Designing an antibody Fv against p-cresol methylhydroxylase

The target was bacterial p-cresol methylhydroxylase, with this sequence: MKSAIRTTIAMAALLGAALPAAGAEPEGKEVFDRYCIHCHGPGNETPGTLQLARTRGKELALLTERTDLAPEYIRHVVRHGLRSMPAFVPSELTDAHLEALVRYLTAGR

The starting Fv, with its heavy (H:) and light (L:) chains each numbered sequentially, was: VH: QVQLVESGGGVVQPGRSLRLSCASSGFTFSDYAMHWVRQPPGKGLEWVAFIFDDGRDTYYSDSVKGRFTISRDNSKNTVYLQMNSLRAEDTALYYCARTLDRDFFQYGMGYWGQGTLVTVSS VL: EIVLTQSPSSLSASVQDRVTITCRASQVIRKFLAWFQQKPGKAPKLLIYAADKLQSGVPSRFRGSGSGTDFTLTISSLQPEDFATYYCQQSLNFPSTFGGGTKVDIK

Here is the predicted structure of the unmutated complex.
Amino acid sequence: MKSAIRTTIAMAALLGAALPAAGAEPEGKEVFDRYCIHCHGPGNETPGTLQLARTRGKELALLTERTDLAPEYIRHVVRHGLRSMPAFVPSELTDAHLEALVRYLTAGR
Amino acid sequence: QVQLVESGGGVVQPGRSLRLSCASSGFTFSDYAMHWVRQPPGKGLEWVAFIFDDGRDTYYSDSVKGRFTISRDNSKNTVYLQMNSLRAEDTALYYCARTLDRDFFQYGMGYWGQGTLVTVSS
Amino acid sequence: EIVLTQSPSSLSASVQDRVTITCRASQVIRKFLAWFQQKPGKAPKLLIYAADKLQSGVPSRFRGSGSGTDFTLTISSLQPEDFATYYCQQSLNFPSTFGGGTKVDIK
């Protein structure tokens, strides 16, 4: 798996104009919608948002509207879990997906 | 009241090792990430190391990476700094510090100990 | 590594003066900036977190402002107890970094 990614990167360096976007990382929103939205989405039925509303207040409940999430905190919680939130191992949510998710949750804030 | 007490400082020769401890009380230690920060005599603050509340991820400044190890024992409410291959430039007052808030270490270092002095000289 | 440049490195001011200290980051750090006060022989004390939020117990004459790369600590009416060195610190990325400090002397 890793050797194929490294080979693609090496070939992209030789090609110059052909960007390595082919086979590229998903958009962070797609990662969020696949792995996170069912617990951290808007609305009164998502258990992660409800739990955060209870423990941190409604203004900090919806992850996609937070402006205070540090990149390394997101990485740590996704990889190790937090209380009832499950950990996501790299075989399930790759490092590339994690970085896209981090960019999505911290973008424009 | 949050209390952090560093210990284990002293005078050592270059190339030797030293282990610092930071004992804590007045808060639920296992909820908070911890830092080590040092200050050479008469100089500014230098961040050294960080450890998450569960101890699973650690980070180091480039000046100490590979030589220092931060660790914690949540059952003893203590964070440690193992300092190997000490150099003269490691001479400093070493502070431990707790993050301001539980889940959000980006809010800075809300509480500090008084520091323990490490002097590396021949 | 994100470099924080504080200016001035030192200043002298009179009681009741307005004092302004700046911190500039080498990269965008949004609001991941804190300000600390350190008096001789004492540990640093957190004044401002998240660029502009006042820590509990800190006098309201202290104000943080800025976002992105340019940040300011303002003391609106300098008091004798404000004689200290002030540091900014970024917490966006590891390694975390401190500015070089600004020494404030009271005339």
């Amino acid at each position: 798996m890793k050797s194929a990614i490294r080979t693609t990167i090496a070939m992209a360096a030789l090609l110059g104009a052909a960007l390595p976007a082919a086979g590229a990382e998903p958009e962070g929103k797609e990662v969020f919608d696949r792995y996170c939205i069912h617990c951290h989405g808007p609305g009164n039925e998502t258990p992660g948002t409800l739990q955060l509303a209870r423990t941190r207040g409604k203004e900090l409940a919806l992850l996609t509207e937070r402006t205070d999430l540090a990149p390394e905190y997101i990485r740590h919680v996704v990889r190790h879990g937090l209380r009832s939130m499950p950990a996501f191992v790299p075989s399930e949510l790759t490092d590339a997906h994690l970085e896209a998710l981090v960019r999505y949750l911290t973008a424009g804030r | 009241q949050v209390q952090l007490v560093e210990s284990g400082g002293g005078v050592v020769q270059p190339g030797r090792s030293l282990r610092l401890s930071c004992a804590s009380s007045g808060f639920t230690f296992s909820d908070y990430a911890m830092h080590w920060v040092r200050q050479p005599p008469g100089k500014g603050l230098e961040w050294v190391a960080f450890i998450f509340d569960d101890g699973r991820d650690t980070y180091y400044s480039d000046s100490v990476k590979g030589r220092f190890t931060i660790s914690r024992d949540n059952s003893k409410n203590t964070v440690y700094l193992q300092m190997n291959s000490l150099r003269a430039e490691d001479t400093a007052l070493y502070y431990c510090a707790r993050t301001l808030d539980r889940d959000f270490f980006q809010y800075g270092m809300g509480y500090w100990g008084q520091g323990t002095l490490v002097t590396v000289s021949s | 590594e994100i470099v924080l440049t504080q200016s001035p490195s030192s200043l002298s001011a009179s009681v009741q003066d307005r004092v302004t200290i700046t911190c500039r980051a080498s990269q965008v750090i949004r609001k991941f900036l804190a300000w600390f006060q350190q008096k001789p022989g004492k540990a640093p004390k957190l004044l401002i977190y998240a660029a502009d939020k006042l820590q509990s117990g800190v006098p309201s004459r202290f104000r943080g402002s800025g976002s992105g790369t340019d940040f300011t600590l303002t003391i609106s009416s300098l008091q004798p107890e404000d004689f200290a060195t002030y540091y900014c610190q970024q917490s966006l990325n590891f390694p975390s970094t401190f500015g070089g400090g600004t020494k404030v002397d009271i005339k």

All structures and outcomes described here are computed predictions, not laboratory measurements.

The first design combined H:F52A, H:D53T and H:D103S, and was predicted to bind far more weakly than the starting Fv. H:F52, in CDR-H2, had rested against the target's Y73 and H76 (target residues carry no prefix), while H:D53 only grazed H76. H:D103, in CDR-H3, had formed salt bridges with R56 and R83 and a hydrogen bond with Y73. No reliable binding mode emerged, plausibly because an aromatic surface and a complementary charge disappeared together.

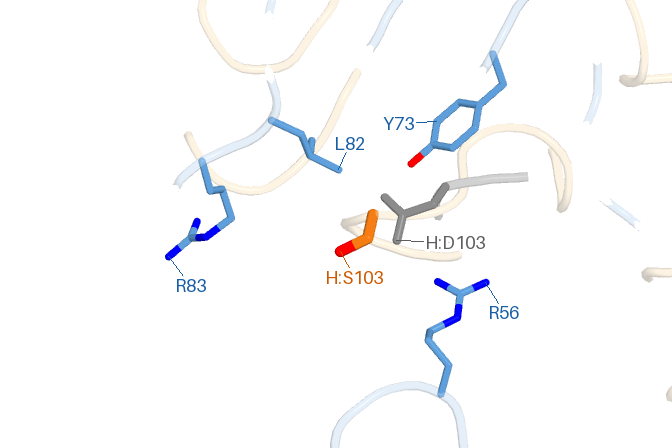
H:D103S beside R56, Y73 and R83, with the old side chain gray, the new one orange and target residues blue. The close-ups each come from a single predicted structure, whose polar contacts are dashed; the description keeps to bonds found in a majority of the models.

H:D101Y, H:D103P and L:F94D brought a large predicted loss. Both heavy-chain aspartates had paired with R56, and neither replacement carried a charge. L:F94 had lain against E72, where aspartate could bring like charges together. The complex could not be modelled with confidence, so these explanations rest on the old contacts.

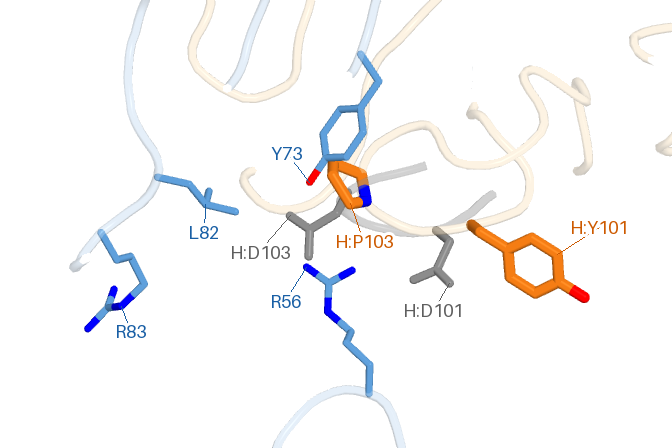
H:D103P and H:D101Y with the target's R56, Y73 and R83.

With H:F52W, H:D103G and L:R30I, the Fv was expected to be a much weaker binder. Tryptophan might have crowded Y73 and H76, glycine could form no salt bridge, and isoleucine shortened the CDR-L1 side chain that had reached R109. The new arrangement was too uncertain to tell which mattered.

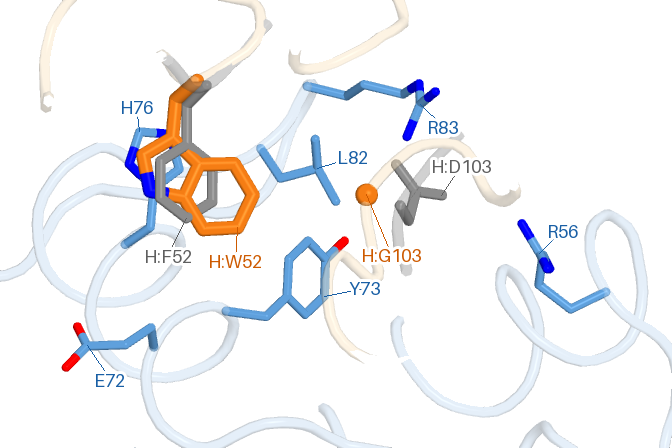
H:D103G and H:F52W laid onto the earlier pose, near R56, Y73, H76 and R83.

H:F52D, H:D54E and H:D103G were predicted to destabilize the complex severely, leaving no dependable pose. A small charged group replaced the ring beside Y73 and H76, and the charge facing the target's arginines was removed. Glutamate's extra methylene may also have displaced the carboxylate with which H:D54 had hydrogen-bonded to H76.

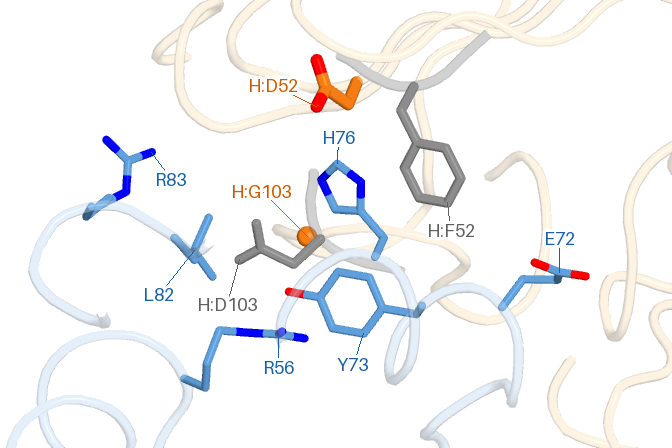
H:D103G and H:F52D with R56, Y73, H76 and R83.

The design carrying H:D103L, H:F104Y and L:R30N underperformed in silico. Leucine is close to aspartate in size but cannot pair with arginine. Tyrosine kept the ring that had touched Y73, while asparagine offered less reach toward R109. With no trustworthy pose, the loss could not be assigned to one mutation.

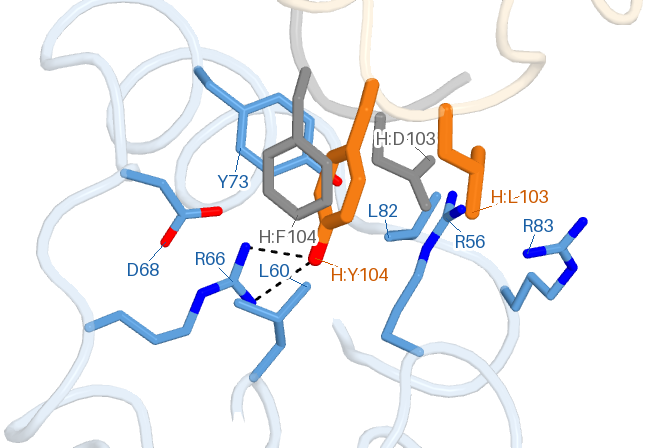
H:D103L and H:F104Y among R56, D68, Y73 and R83.

H:D103V, L:R30Y and L:F32H gave a steep predicted loss. Valine gave up the salt bridges to R56 and R83, tyrosine replaced the arginine against R109, and a more polar ring replaced the phenylalanine covering A70. Where the new side chains sat remained unresolved.

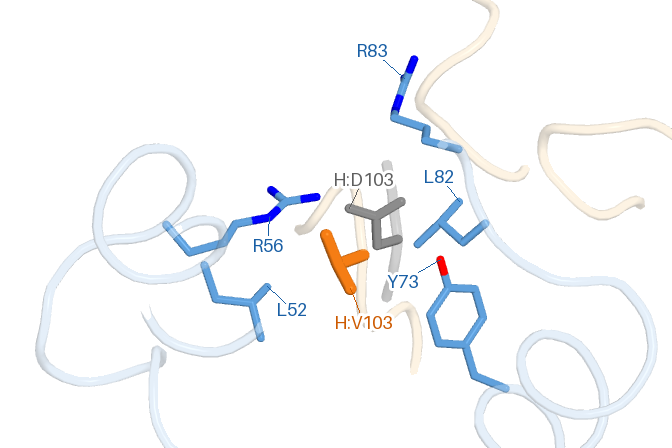
H:D103V near R56, Y73 and R83.

H:R56D, H:D103G and H:F104P left predicted binding about unchanged, so the starting Fv remained the best design so far. H:D56 still lay against H80, trading a hydrogen bond to its backbone for one to its side chain. H:P104 kept the contact with Y73, whereas H:G103 only brushed R56 and Y73. The H:D103 salt bridges were thus dispensable in this setting. Perhaps proline stiffened the loop, or the new aspartate offset the lost negative charge.

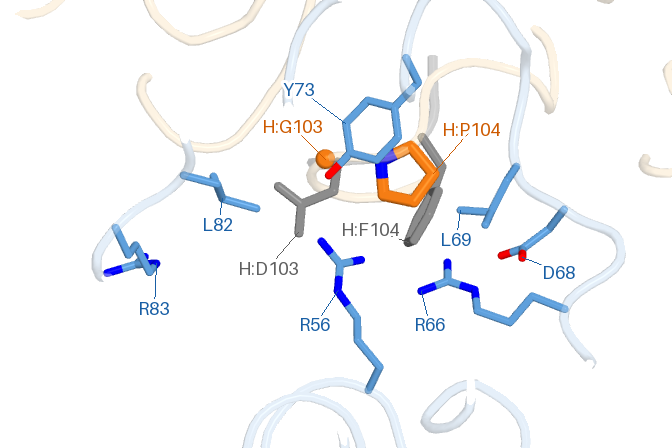
H:F104P and H:D103G with R56, D68, Y73 and R83.

A design with H:D54E, H:D57N and H:R102G was predicted to bind much more weakly. The two aspartates had hydrogen-bonded to H76, and H:D57 also to H80. Removing H:R102 should have eased repulsion from the target's R56, yet no convincing complex resulted. Disturbed histidine contacts or a floppier CDR-H3 may have outweighed that relief.

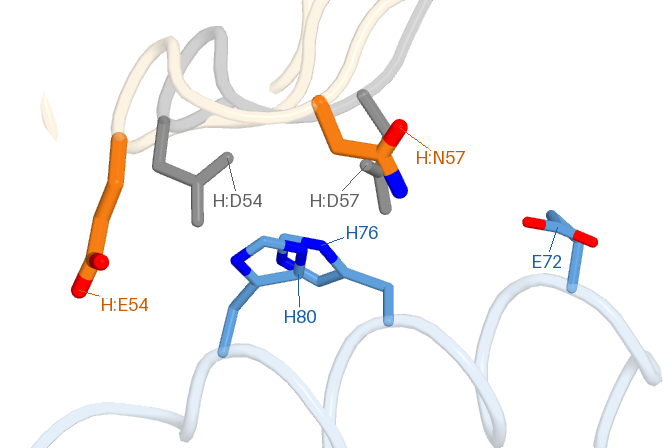
H:D57N and H:D54E beside E72, H76 and H80.

H:F52Y, H:Y59I and L:F32I together performed about as well in silico as the starting Fv and were not kept. H:Y52 touched H76 but no longer Y73, H:I59 lost tyrosine's hydrogen bond and packing with E72, and L:I32 met D68 instead of A70. CDR-H2 also lost hydrogen bonds to H76 and the H80 backbone. CDR-H3 apparently compensated, with new contacts to L69, L82 and the A70 backbone.

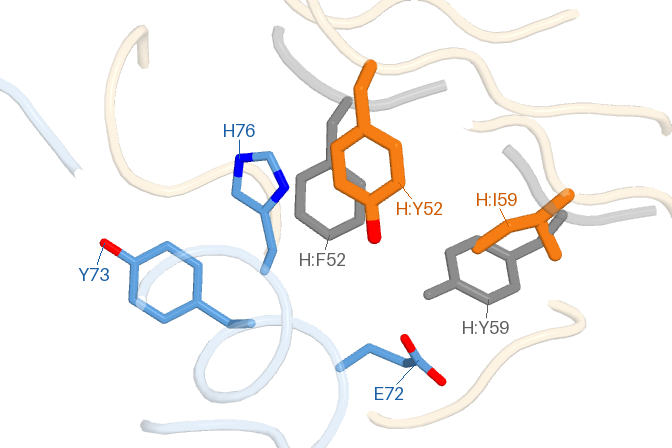
H:F52Y and H:Y59I with E72, Y73 and H76.

The combination of H:D54E, H:Y59A and L:R30F underperformed badly in silico and yielded no credible pose. Alanine removed the ring and hydroxyl that had engaged E72, and phenylalanine replaced the arginine beside R109. H:D54E had now appeared in three large losses, suggesting that H76 suited the shorter acid, although the mutation never came alone.

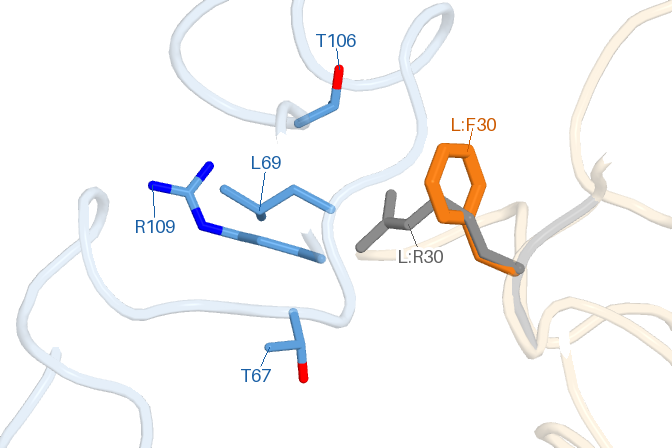
L:R30F laid onto the earlier pose, near T67, T106 and R109.

H:F104Y, H:F105Y and H:Q106P were predicted to stabilize the complex, and this became the best design so far. H:Y104 extended its contacts from Y73 to R56 and D68, and hydrogen-bonded to the D68 backbone, as H:Q106 had done before. H:Y105 stayed against E72 and Y73 and added a hydrogen bond to the Y73 backbone. H:P106 kept the contact with A70. Nearby, H:D103 exchanged packing against Y73 for L82, and L:R30 gained contact with T67. The tyrosines probably helped by adding polar partners while preserving aromatic packing, and proline may have steadied the loop. Since H:F104Y had also featured in a loss, its context evidently mattered.

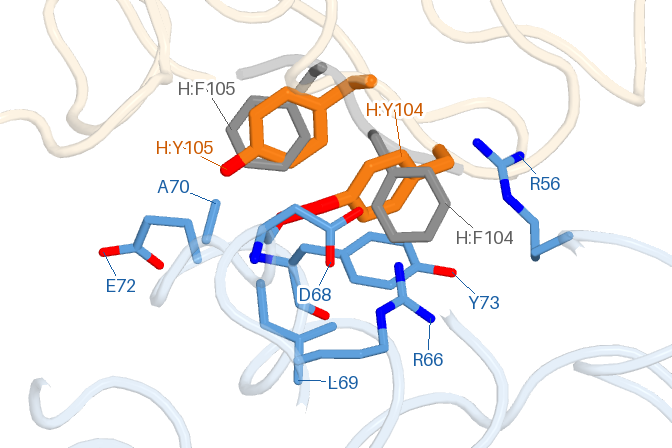
H:F104Y and H:F105Y with R56, D68, E72 and Y73.

Adding H:F52Y, H:Y59G and L:F94E to that design caused a large predicted loss. H:Y59 and L:F94 had both pressed against E72; now one side chain was gone and the other shared the target's negative charge. No firm pose was obtained, but these two are likelier causes than H:F52Y, which had been tolerated in another combination.

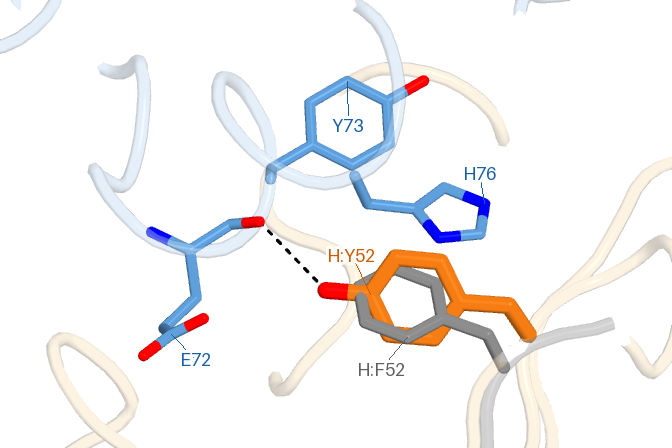
H:F52Y beside E72, Y73 and H76.

With H:D57S, L:R30Y and L:L92R, the Fv was expected to be a stronger binder, and it took over as the best design so far. H:S57 kept aspartate's packing and hydrogen bond with H76, though not the bond to H80. L:Y30 gave up arginine's backbone hydrogen bonds to T67 and T106 and settled against G108 and R109. In CDR-L3, L:R92 retained leucine's contact with P71 and added hydrogen bonds to the backbone of T106 and R109. H:Y105 lost its contact with E72. Arginine suits such a site because its aliphatic stem can pack while its tip donates hydrogen bonds. That may explain the gain, though no mutation was isolated.

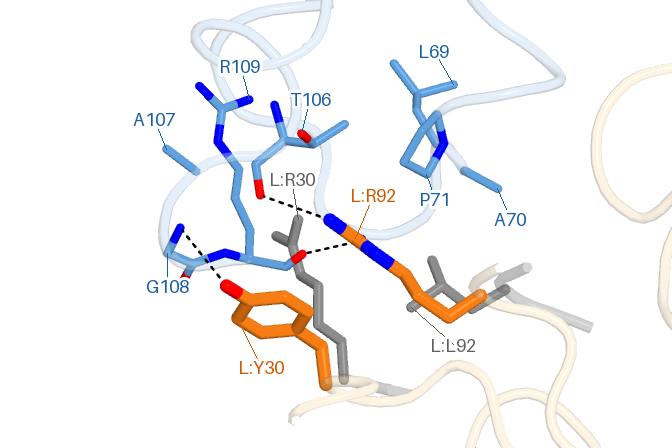
L:R30Y and L:L92R with P71, T106, G108 and R109.

H:F52H, H:S57P and H:Y105P were predicted to destabilize the new complex greatly. Histidine offered Y73 and H76 a smaller, more polar ring, and proline could not reproduce serine's hydrogen bond to H76. H:Y105 had only skimmed D68 in the preceding model, so proline there might have acted through loop shape. The resulting structure was too doubtful to check this.

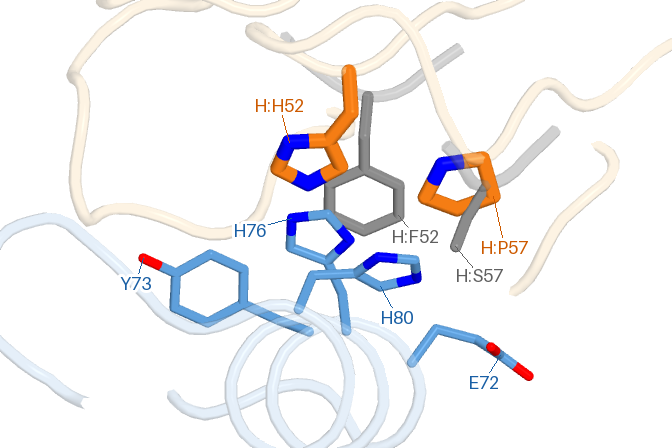
H:F52H and H:S57P near Y73, H76 and H80.

The design with H:S57R, H:Y59R and H:Y107R was expected to be a far weaker binder. Long cations replaced the serine against H76, the tyrosine at E72, and a tyrosine that had touched A70 and hydrogen-bonded to the Y73 backbone. Although arginine could in principle pair with E72, no well-defined complex formed. Crowding and added positive charge near an arginine-bearing surface are possible reasons.

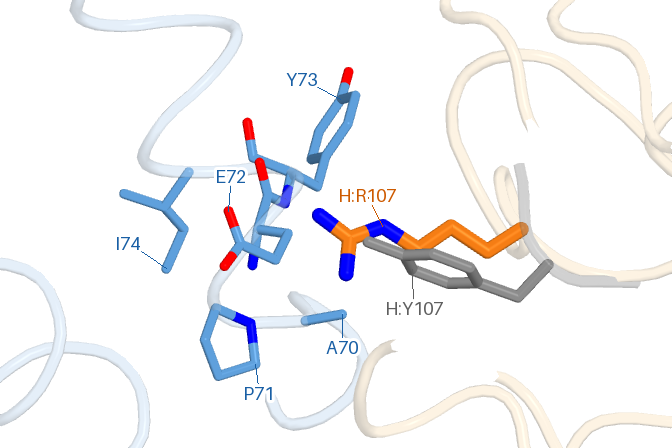
H:Y107R laid onto the earlier pose, near A70, E72 and Y73.

H:R56L, H:T99A and H:Y107H produced a predicted gain and were carried forward. H:L56 lay against H80 as arginine had, but without the charge. Position H:99 made no lasting target contact before or after, and H:H107 lost tyrosine's contacts with A70 and Y73. The contacts therefore do not explain the gain; reduced positive charge or a better-seated CDR-H3 might.

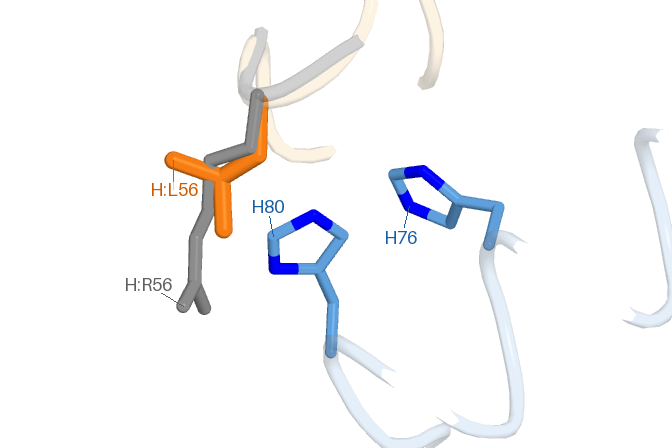
H:R56L beside H76 and H80.

H:D54N, H:D103G and H:P106T were predicted to bind more weakly than the best design so far. H:N54 lost the hydrogen bond to H76 and scarcely reached it. H:G103 kept a backbone hydrogen bond to Y73 but lost the R83 salt bridge and the packing against L82 and R83. H:T106 stayed on A70 and bonded to the D68 backbone, and H:S57 gained a bond to H80. These additions apparently did not make up for the two carboxylates and the rigid proline.

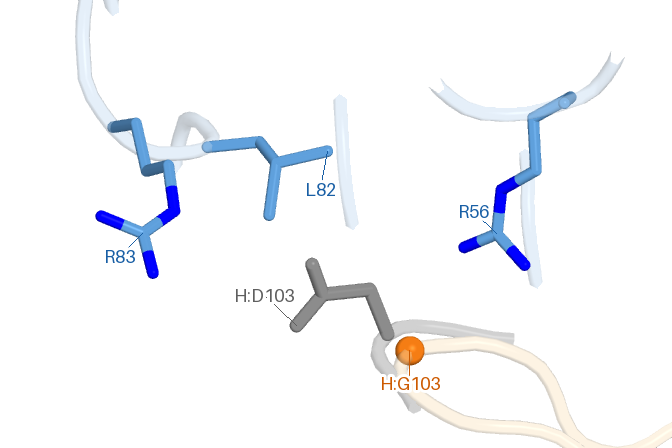
H:D103G with R56, L82 and R83.

The best design overall carried H:R56L, H:D57S, H:T99A, H:F104Y, H:F105Y, H:Q106P, H:Y107H, L:R30Y and L:L92R. It was predicted to bind far more tightly than the starting Fv, through a confidently modelled interface.

Its sequence was: VH: QVQLVESGGGVVQPGRSLRLSCASSGFTFSDYAMHWVRQPPGKGLEWVAFIFDDGLSTYYSDSVKGRFTISRDNSKNTVYLQMNSLRAEDTALYYCARALDRDYYPHGMGYWGQGTLVTVSS VL: EIVLTQSPSSLSASVQDRVTITCRASQVIYKFLAWFQQKPGKAPKLLIYAADKLQSGVPSRFRGSGSGTDFTLTISSLQPEDFATYYCQQSRNFPSTFGGGTKVDIK

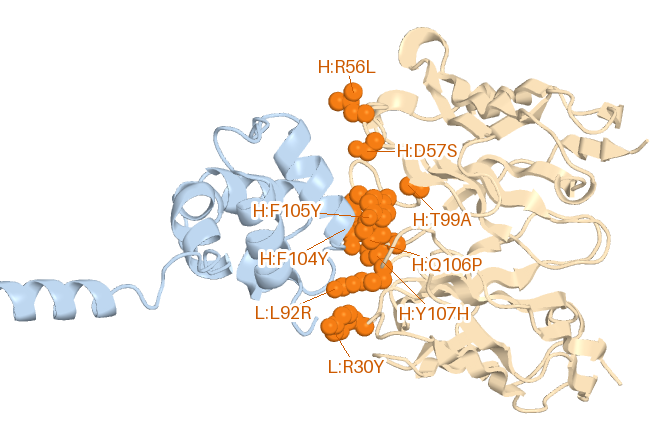
The final complex, with the target pale blue, the binder pale orange and side chains that differ from the start as orange spheres.

Because mutations came in groups, the lessons for single positions remain inferences. Along the target's helical E72, Y73, H76 and H80, the predictions favored aromatic rings at H:52, H:59 and L:94, short hydrogen-bonding side chains at H:54 and H:57, and leucine at H:56. Near R83 they favored aspartate, supplied by H:D103 and the unmutated H:D31. Around D68, A70 and Y73 they favored tyrosines at H:104 and H:105, which both packed and hydrogen-bonded, followed by proline at H:106. On the light chain they favored phenylalanine at L:32 over D68 to A70, and tyrosine at L:30 with arginine at L:92 against P71 and the target's C-terminal end.

The predictions argued against acids at L:94 facing E72, glutamate at H:54, very small residues at H:52 or H:59, and several added arginines at once. Replacing H:D103 accompanied a predicted loss in all but one design, so the models favored keeping that charge while extending the packing and backbone hydrogen bonds around it.